The target was an F420-non-reducing hydrogenase iron-sulfur subunit D domain-containing protein.

Target sequence: MNKPVKNIIVFACNWDGLSCVEAATQQGLRYPSTVRIIRVSCLSRVHSGLILKAFELGADGVMLLGCERGNCHFEKDTGLIEQEYQKTQSVLELLGFGKEQLALARMPRGDGASFVKQVMNFISEVEQAQPSVSR

Starting minibinder: NRMRRELRRIMKDPKEAKRYARKVVRLIFRELKGLLDSVKRALLALVATPEGQQRLIGMYEQLYAQ

In silico complex, binder last:
Amino acid sequence: MNKPVKNIIVFACNWDGLSCVEAATQQGLRYPSTVRIIRVSCLSRVHSGLILKAFELGADGVMLLGCERGNCHFEKDTGLIEQEYQKTQSVLELLGFGKEQLALARMPRGDGASFVKQVMNFISEVEQAQPSVSR
Amino acid sequence: NRMRRELRRIMKDPKEAKRYARKVVRLIFRELKGLLDSVKRALLALVATPEGQQRLIGMYEQLYAQ
Repeated sequence: MNKPVKNIIVFACNWDGLSCVEAATQQGLRYPSTVRIIRVSCLSRVHSGLILKAFELGADGVMLLGCERGNCHFEKDTGLIEQEYQKTQSVLELLGFGKEQLALARMPRGDGASFVKQVMNFISEVEQAQPSVSR
Repeated sequence: NRMRRELRRIMKDPKEAKRYARKVVRLIFRELKGLLDSVKRALLALVATPEGQQRLIGMYEQLYAQ
């Protein structure tokens, strides 16, 4: 039997990312209760250790929800977040996870429809990218 | 290209490949912050087999040694 997706963690930046989540709620758009939103002041504070800890504690997928490129509220969009994401994703693969279990999402401020669409696509990808586990 | 030729030479020598894979793991520890001990041990375990060494060296080449 397939391993069900039970635990999706979204690290949402406190500005544009969280605004999309809040807009989805205000617009009555629904997403599964398996999705847990964790608010962070900026994605630059979400380092590899934190992401890997989420998987060790049982997360099936982690999404980093940030601002559109060039619209970072702290003007720190120098590619460092993308570099950290790519390095973390590579380490996850070395540990037996699928590349699709970690995502970096960007969307315009307040775009609740994009948030729901992207998180639903992510859940689907996570379901198909389950690691090879003998159980 | 010169880096890739050197890495290919290293991969042909089992002792050199293991030594290089260990260096890659130490570089990962230095560049990635907050790694748990359990994660560090899992990465170090990859150094024990030729398959793990190849995966480590390949990942490093993709990320850093372009």

All structures and effects on binding described here were predicted by computation, and none was measured.

Round 1 tested L46E in the binder's third helix, where the leucine rested against target L94. The mutation was predicted to be severely damaging, and the starting sequence remained the working design. The variant could not be placed on the target with confidence, so it had no contacts to interpret. Pressing a charged carboxylate against a leucine probably cost it its water without offering a polar partner in return.

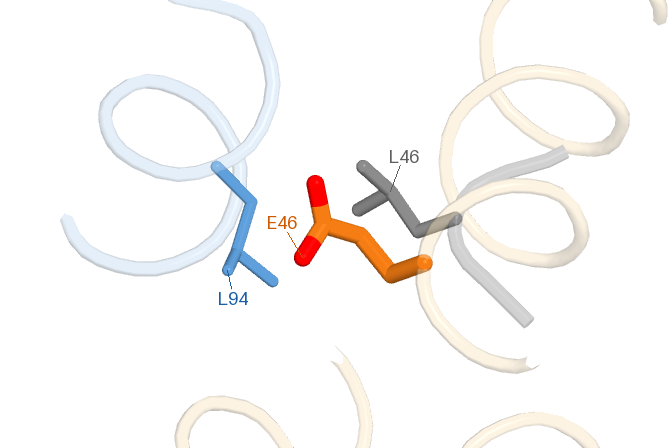
Binder mutation L46E beside target L94, with the old side chain in gray, the new one in orange and the target in blue. Each close-up shows one of several predicted models, with close polar atoms joined by dashes; the text goes by what most predictions agree on, which may be fewer bonds.

Round 2 made L36P, at a binder loop position that touched target K53. Computed binding went up, and the mutation entered the working design. The proline kept the K53 contact and also reached target L52, while binder V39 gained a contact with target L95. Proline restricts the backbone, and it may have held the loop in a shape that seated the following helix better.

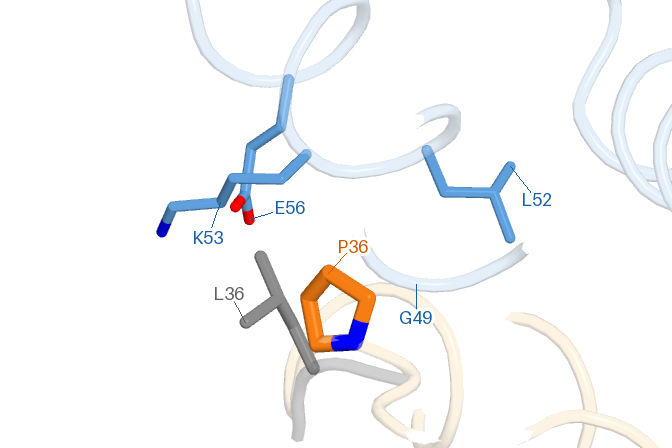
L36P with target G49, L52, K53 and E56.

In round 3, L63E replaced a leucine in the binder's fourth helix that lay against target Q86, K87 and S90. The variant was a poorer predicted binder and was set aside. The glutamate formed a hydrogen bond to target S90, but the leucine's packing was gone. An exposed hydrogen bond competes with water, and it likely could not repay that loss.

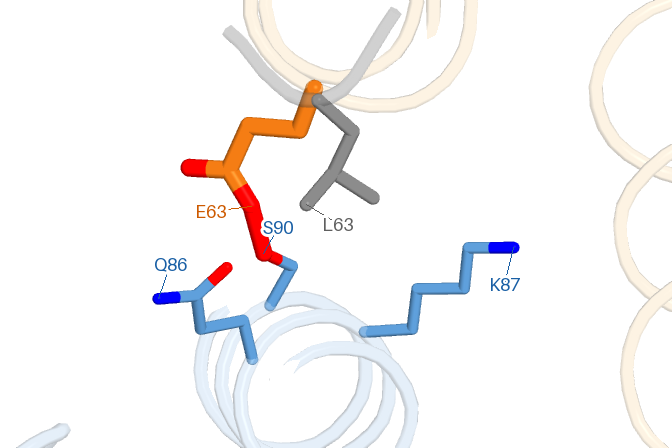
L63E with target Q86, K87 and S90.

Round 4 combined P36S, M59T and Q62R. Binder P36 had touched target L52 and K53. In the binder's fourth helix, M59 had lain against target S90 and L94, and Q62 had no lasting partner. The combination was computed to be favorable, and all three mutations were carried forward.

The new S36 formed a hydrogen bond to target E56, T59 stayed against target L94, and R62 only grazed target E93. Elsewhere, binder K33 gained packing against target H47, binder V39 against target E56, and binder L56 against target L94. The serine's hydrogen bond and a closer overall fit were both plausible contributors, but no single mutation could be credited.

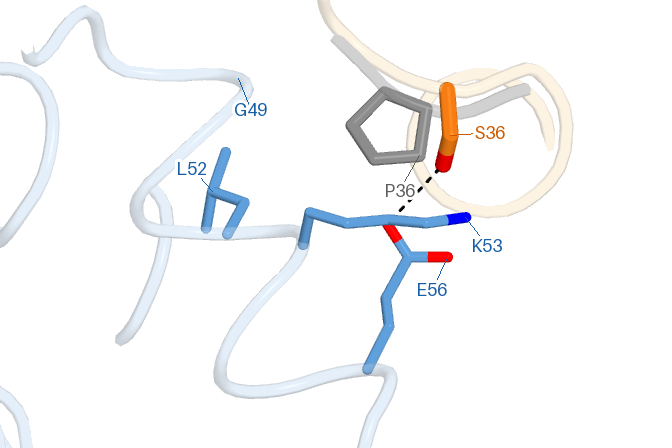
P36S with target G49, L52, K53 and E56.

Round 5 applied L63E to the updated working design, in which the leucine contacted target Q86 and S90. Computed binding went down, so the leucine stayed. The glutamate both hydrogen-bonded to target S90 and packed against it, but no longer met Q86. Getting this result in two backgrounds suggested that the site valued nonpolar surface over a bond to the serine.

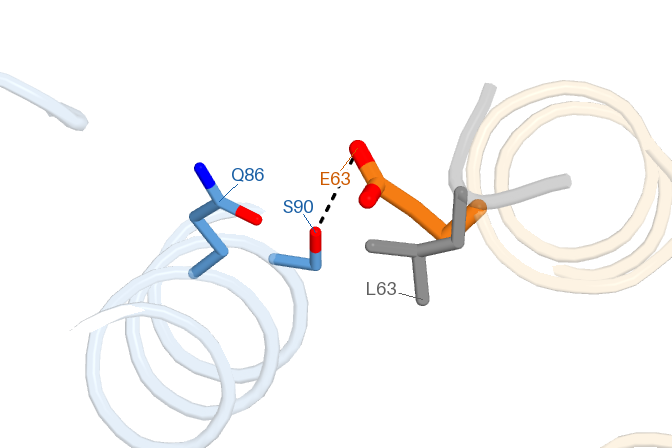
L63E with target Q86 and S90.

Round 6 brought together E31D, L32N and L56V. Binder E31, in the second helix, had formed a salt bridge with target K87. The adjacent loop residue L32 had nestled against target S48, K87 and V91, and L56 in the fourth helix had touched target L94. The set was expected to hurt binding and was not kept.

At D31, a backbone hydrogen bond with target K87 replaced the salt bridge. N32 hydrogen-bonded to target S48 and still touched S48 and K87, but lost V91, and V56 scarcely reached target L94. Binder V39 also came away from target L52 and L95. Thinner hydrophobic packing was a likely cause, though the share of each mutation was unknown.

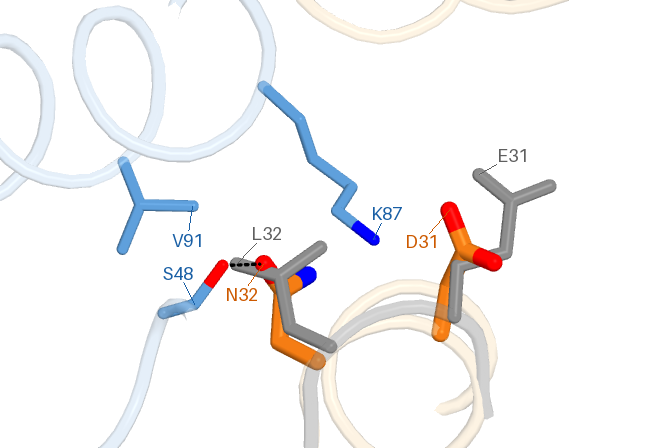
L32N and E31D with target S48, K87 and V91.

Round 7 tried V39A in the binder's third helix, where the valine sat against target L52, E56 and L95. This was computed to be unfavorable, and the valine was retained. Alanine made only faint contact with target E56 and L95. Its lone methyl group was probably too small to fill the space between the helix and the target.

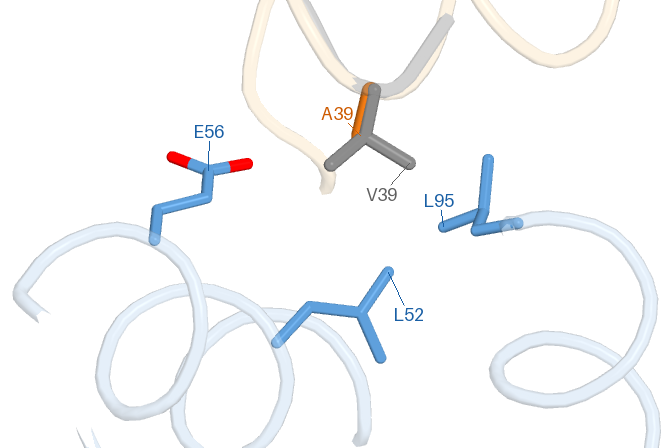
V39A with target L52, E56 and L95.

In round 8, L43F changed a third-helix leucine that contacted the hydrophobic patch formed by target V91, L94 and L95. The result was a poorer predicted binder, and the working design stood. Phenylalanine touched the same residues, but binder V39 lost its packing against target E56 and L95. The bulkier ring may have propped the helix away from the surface, even though its chemistry suited the patch.

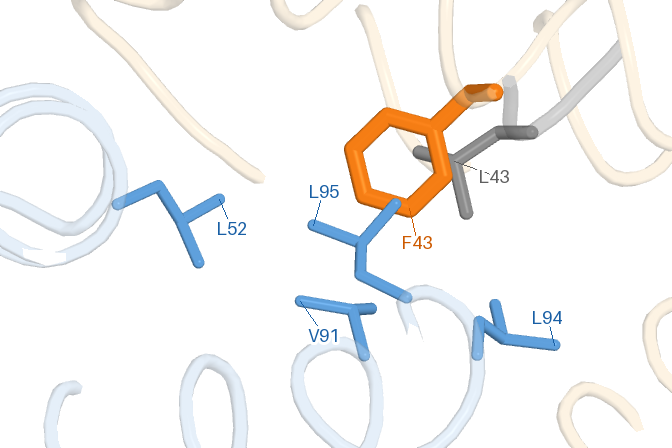
L43F with target L52, V91, L94 and L95.

Round 9 made E31V, at the binder glutamate that was salt-bridged to target K87. The mutation was predicted to be damaging and was dropped. Valine still lay against the lysine, but had no polar group to offer its amine, and binder V39 lost contact with target L95. The missing polar interaction was the simplest explanation.

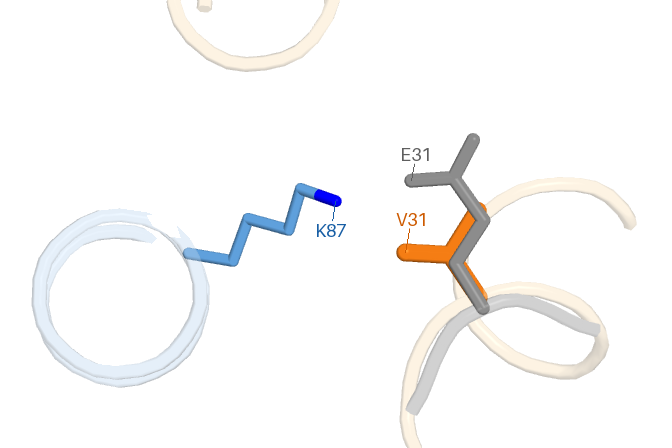
E31V with target K87.

Round 10 tested M11R in the binder's first helix, where the methionine had no consistent contact with the target. The mutation was predicted to be advantageous and joined the working design. The arginine had no consistent contact either, so the interface contacts did not explain the gain. An effect on the binder's own fold or overall charge was possible.

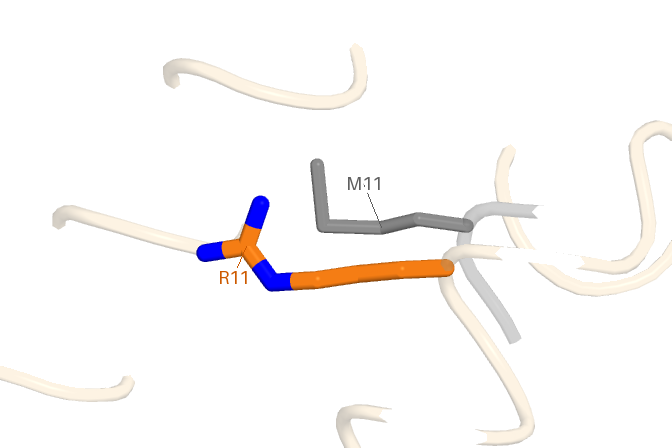
M11R, with no target residue near enough to be drawn.

Round 11 combined E31R, S38A and L43D. Binder E31 had paired with target K87, S38 in the third helix had lightly brushed target E56, and L43 had covered target V91, L94 and L95. Computed binding went down sharply, and none of the three was kept. No reliable bound arrangement emerged. Aspartate would have put a charge on the hydrophobic patch, and arginine would have faced a like-charged lysine. Either could have been costly, but their effects could not be separated from each other or from S38A.

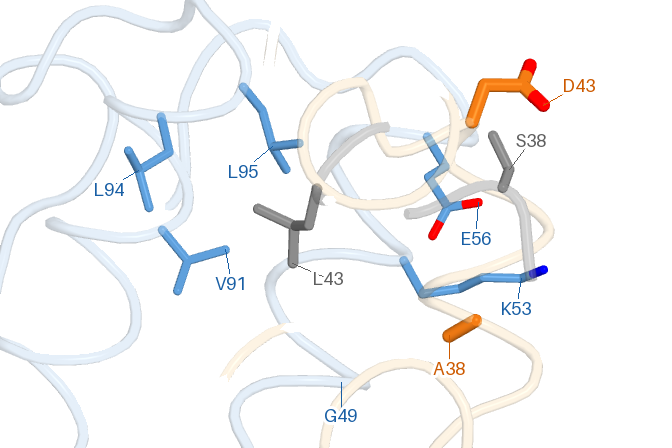
L43D and S38A, laid onto the earlier design's pose, with target G49, K53, E56, V91, L94 and L95.

In round 12, R55H replaced a fourth-helix arginine that hydrogen-bonded to the backbone of target E93 and L94 and also leaned on L94. The mutation was expected to hurt, so the arginine remained. Histidine lost the hydrogen bonds and kept only a marginal contact with target L94. It was probably too short to reach the backbone carbonyls, for which arginine's long side chain and guanidinium group are well suited.

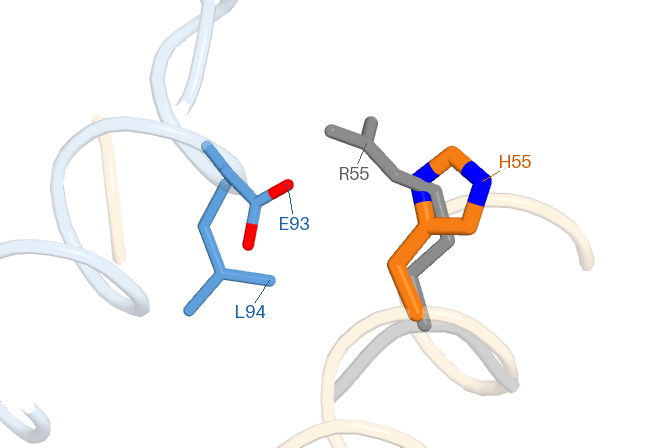
R55H with target E93 and L94.

Round 13 tried K33R in the binder's loop. The lysine lay against target H47, and its backbone hydrogen-bonded to the backbone of target G49. The mutation was predicted to be tolerated, with computed binding about level, and the working design kept its lysine. Arginine preserved both interactions and added a backbone hydrogen bond with target H47. The link to G49 involved only main-chain atoms, which may be why either long, basic residue served.

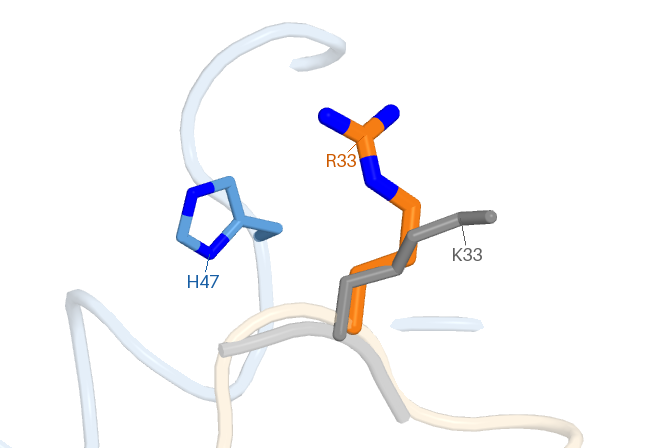
K33R with target H47.

Round 14 made L56N, at the fourth-helix leucine that rested on target L94. The variant was a far poorer predicted binder and was discarded. Asparagine still contacted L94, while binder V39 lost target L95, and these modest changes did not account for so large a drop. A polar amide may have been a bad match for the nonpolar surroundings, or asparagine's low helix propensity may have unsettled the helix.

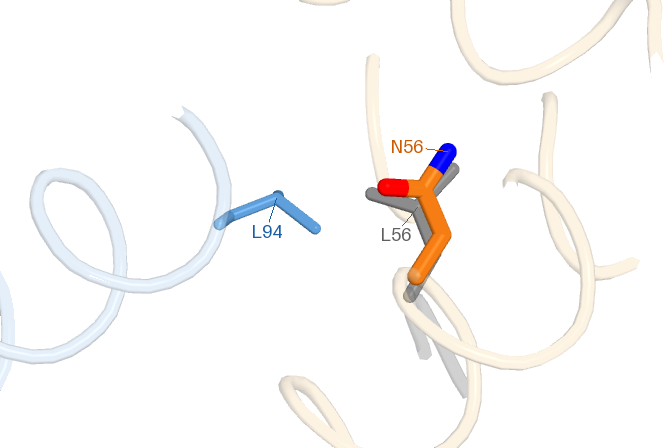
L56N with target L94.

Round 15 tested L43I, at the binder leucine lying over target V91, L94 and L95. It was computed to be unfavorable, and the leucine stayed. Isoleucine only skimmed target V91 and L95 and no longer met L94. Binder I28 also lost its contact with target V91, as did binder V39 with target L95. Isoleucine matches leucine in size but branches closer to the backbone. Together with the phenylalanine result, this suggested that the site needed leucine's shape as well as its hydrophobicity.

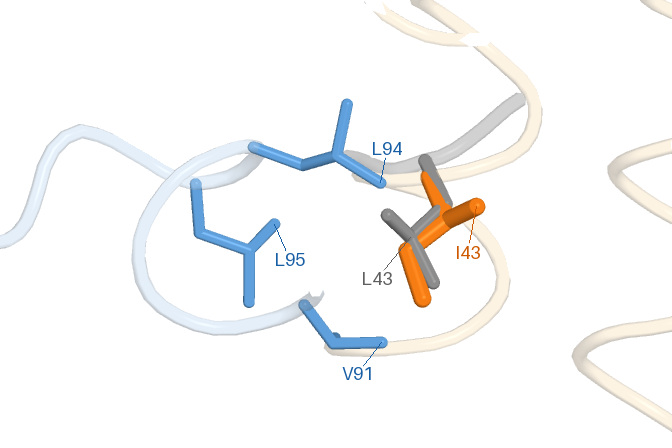
L43I with target V91, L94 and L95.

Round 16 brought together L35Q, L56W and R62K. Binder L35, in the loop, had made glancing contact with target G49 and L52, L56 had sat against target L94, and R62 had just reached target E93. The set was predicted to be highly damaging and was not adopted. The modelled complex was too uncertain for new contacts to be read. Tryptophan might have been too large for the space beside target L94, but it was never tried alone, and the other mutations could also have mattered.

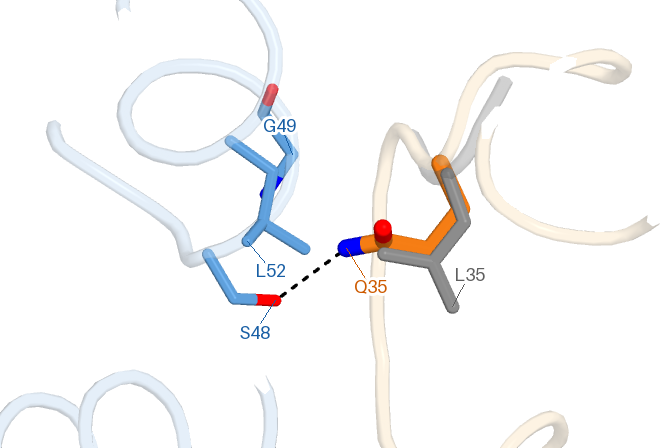
L35Q with target S48, G49 and L52.

In round 17, L63S changed the fourth-helix leucine, which by then contacted target Q86 and K87. Computed binding fell, and the working design was unchanged. Serine formed a hydrogen bond to target S90 and gave up the packing, much as glutamate had. Since a small neutral residue and a charged one both fared worse, the loss of leucine's nonpolar bulk was a likelier cause than charge alone.

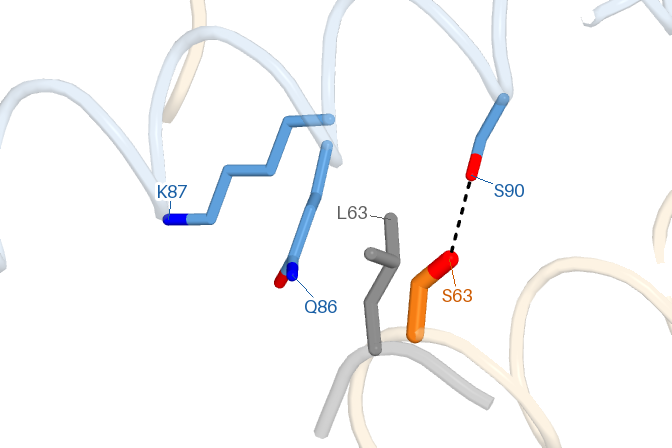
L63S with target Q86, K87 and S90.

Round 18 tried E31Q, at the binder glutamate that formed the salt bridge with target K87. The mutation was computed to be roughly neutral, and the glutamate was kept. Glutamine formed a hydrogen bond to the same lysine. Set beside the valine result, this implied that a polar group with enough reach mattered more than a full negative charge.

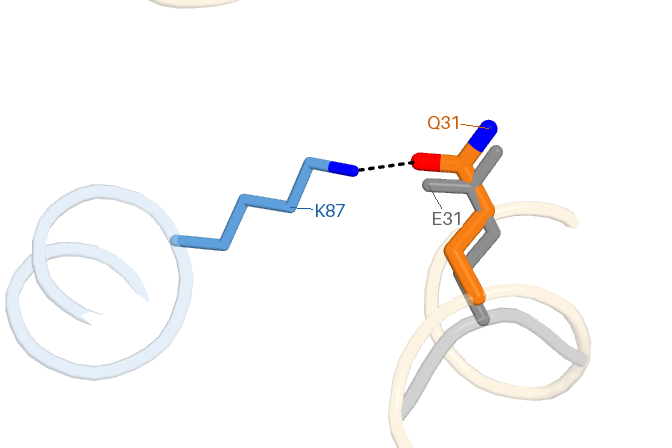
E31Q with target K87.

The best design overall was the working design established in round 10. It differed from the start by M11R, L36S (by way of proline), M59T and Q62R. It was a far better predicted binder than the starting design, and its interface was modelled with confidence.

Final minibinder: NRMRRELRRIRKDPKEAKRYARKVVRLIFRELKGLSDSVKRALLALVATPEGQQRLIGTYERLYAQ

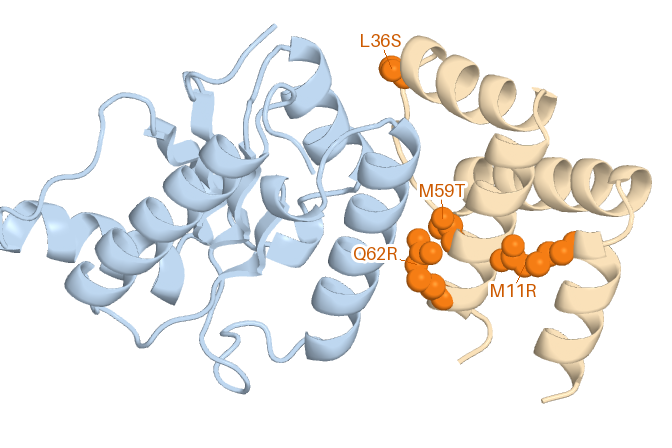
The final complex, with the target in pale blue, the binder in pale orange and the side chains that differ from the start as orange spheres.

Above all, the predictions favored well-fitted aliphatic side chains over target V91, L94 and L95. Binder L43 spanned this patch, and neither phenylalanine nor isoleucine matched it. Binder V39 was preferred to the smaller alanine, and leucine was strongly preferred to glutamate at position 46 and to asparagine at position 56, both facing target L94. Binder I28, L32 and T59 also lined the patch, although their individual contributions were not tested. Nearby, binder L63 packed against target Q86 and K87 and outperformed both polar replacements, with binder Y64 also resting on K87.

Around this core, the predictions favored polar groups able to reach specific partners: glutamate or glutamine at binder position 31 for target K87, and arginine at 55 for the backbone of target E93 and L94. Either lysine or arginine suited binder position 33, beside target H47 and G49. Binder S36 supplied a hydrogen bond to target E56 as part of a favorable combination, and binder R11 was expected to help without any steady contact. The changes to avoid, by these predictions, were putting charged or polar residues in place of the leucines on the hydrophobic patch, altering the size or branching of side chains that already fitted it, and trading packing for a hydrogen bond to target S90.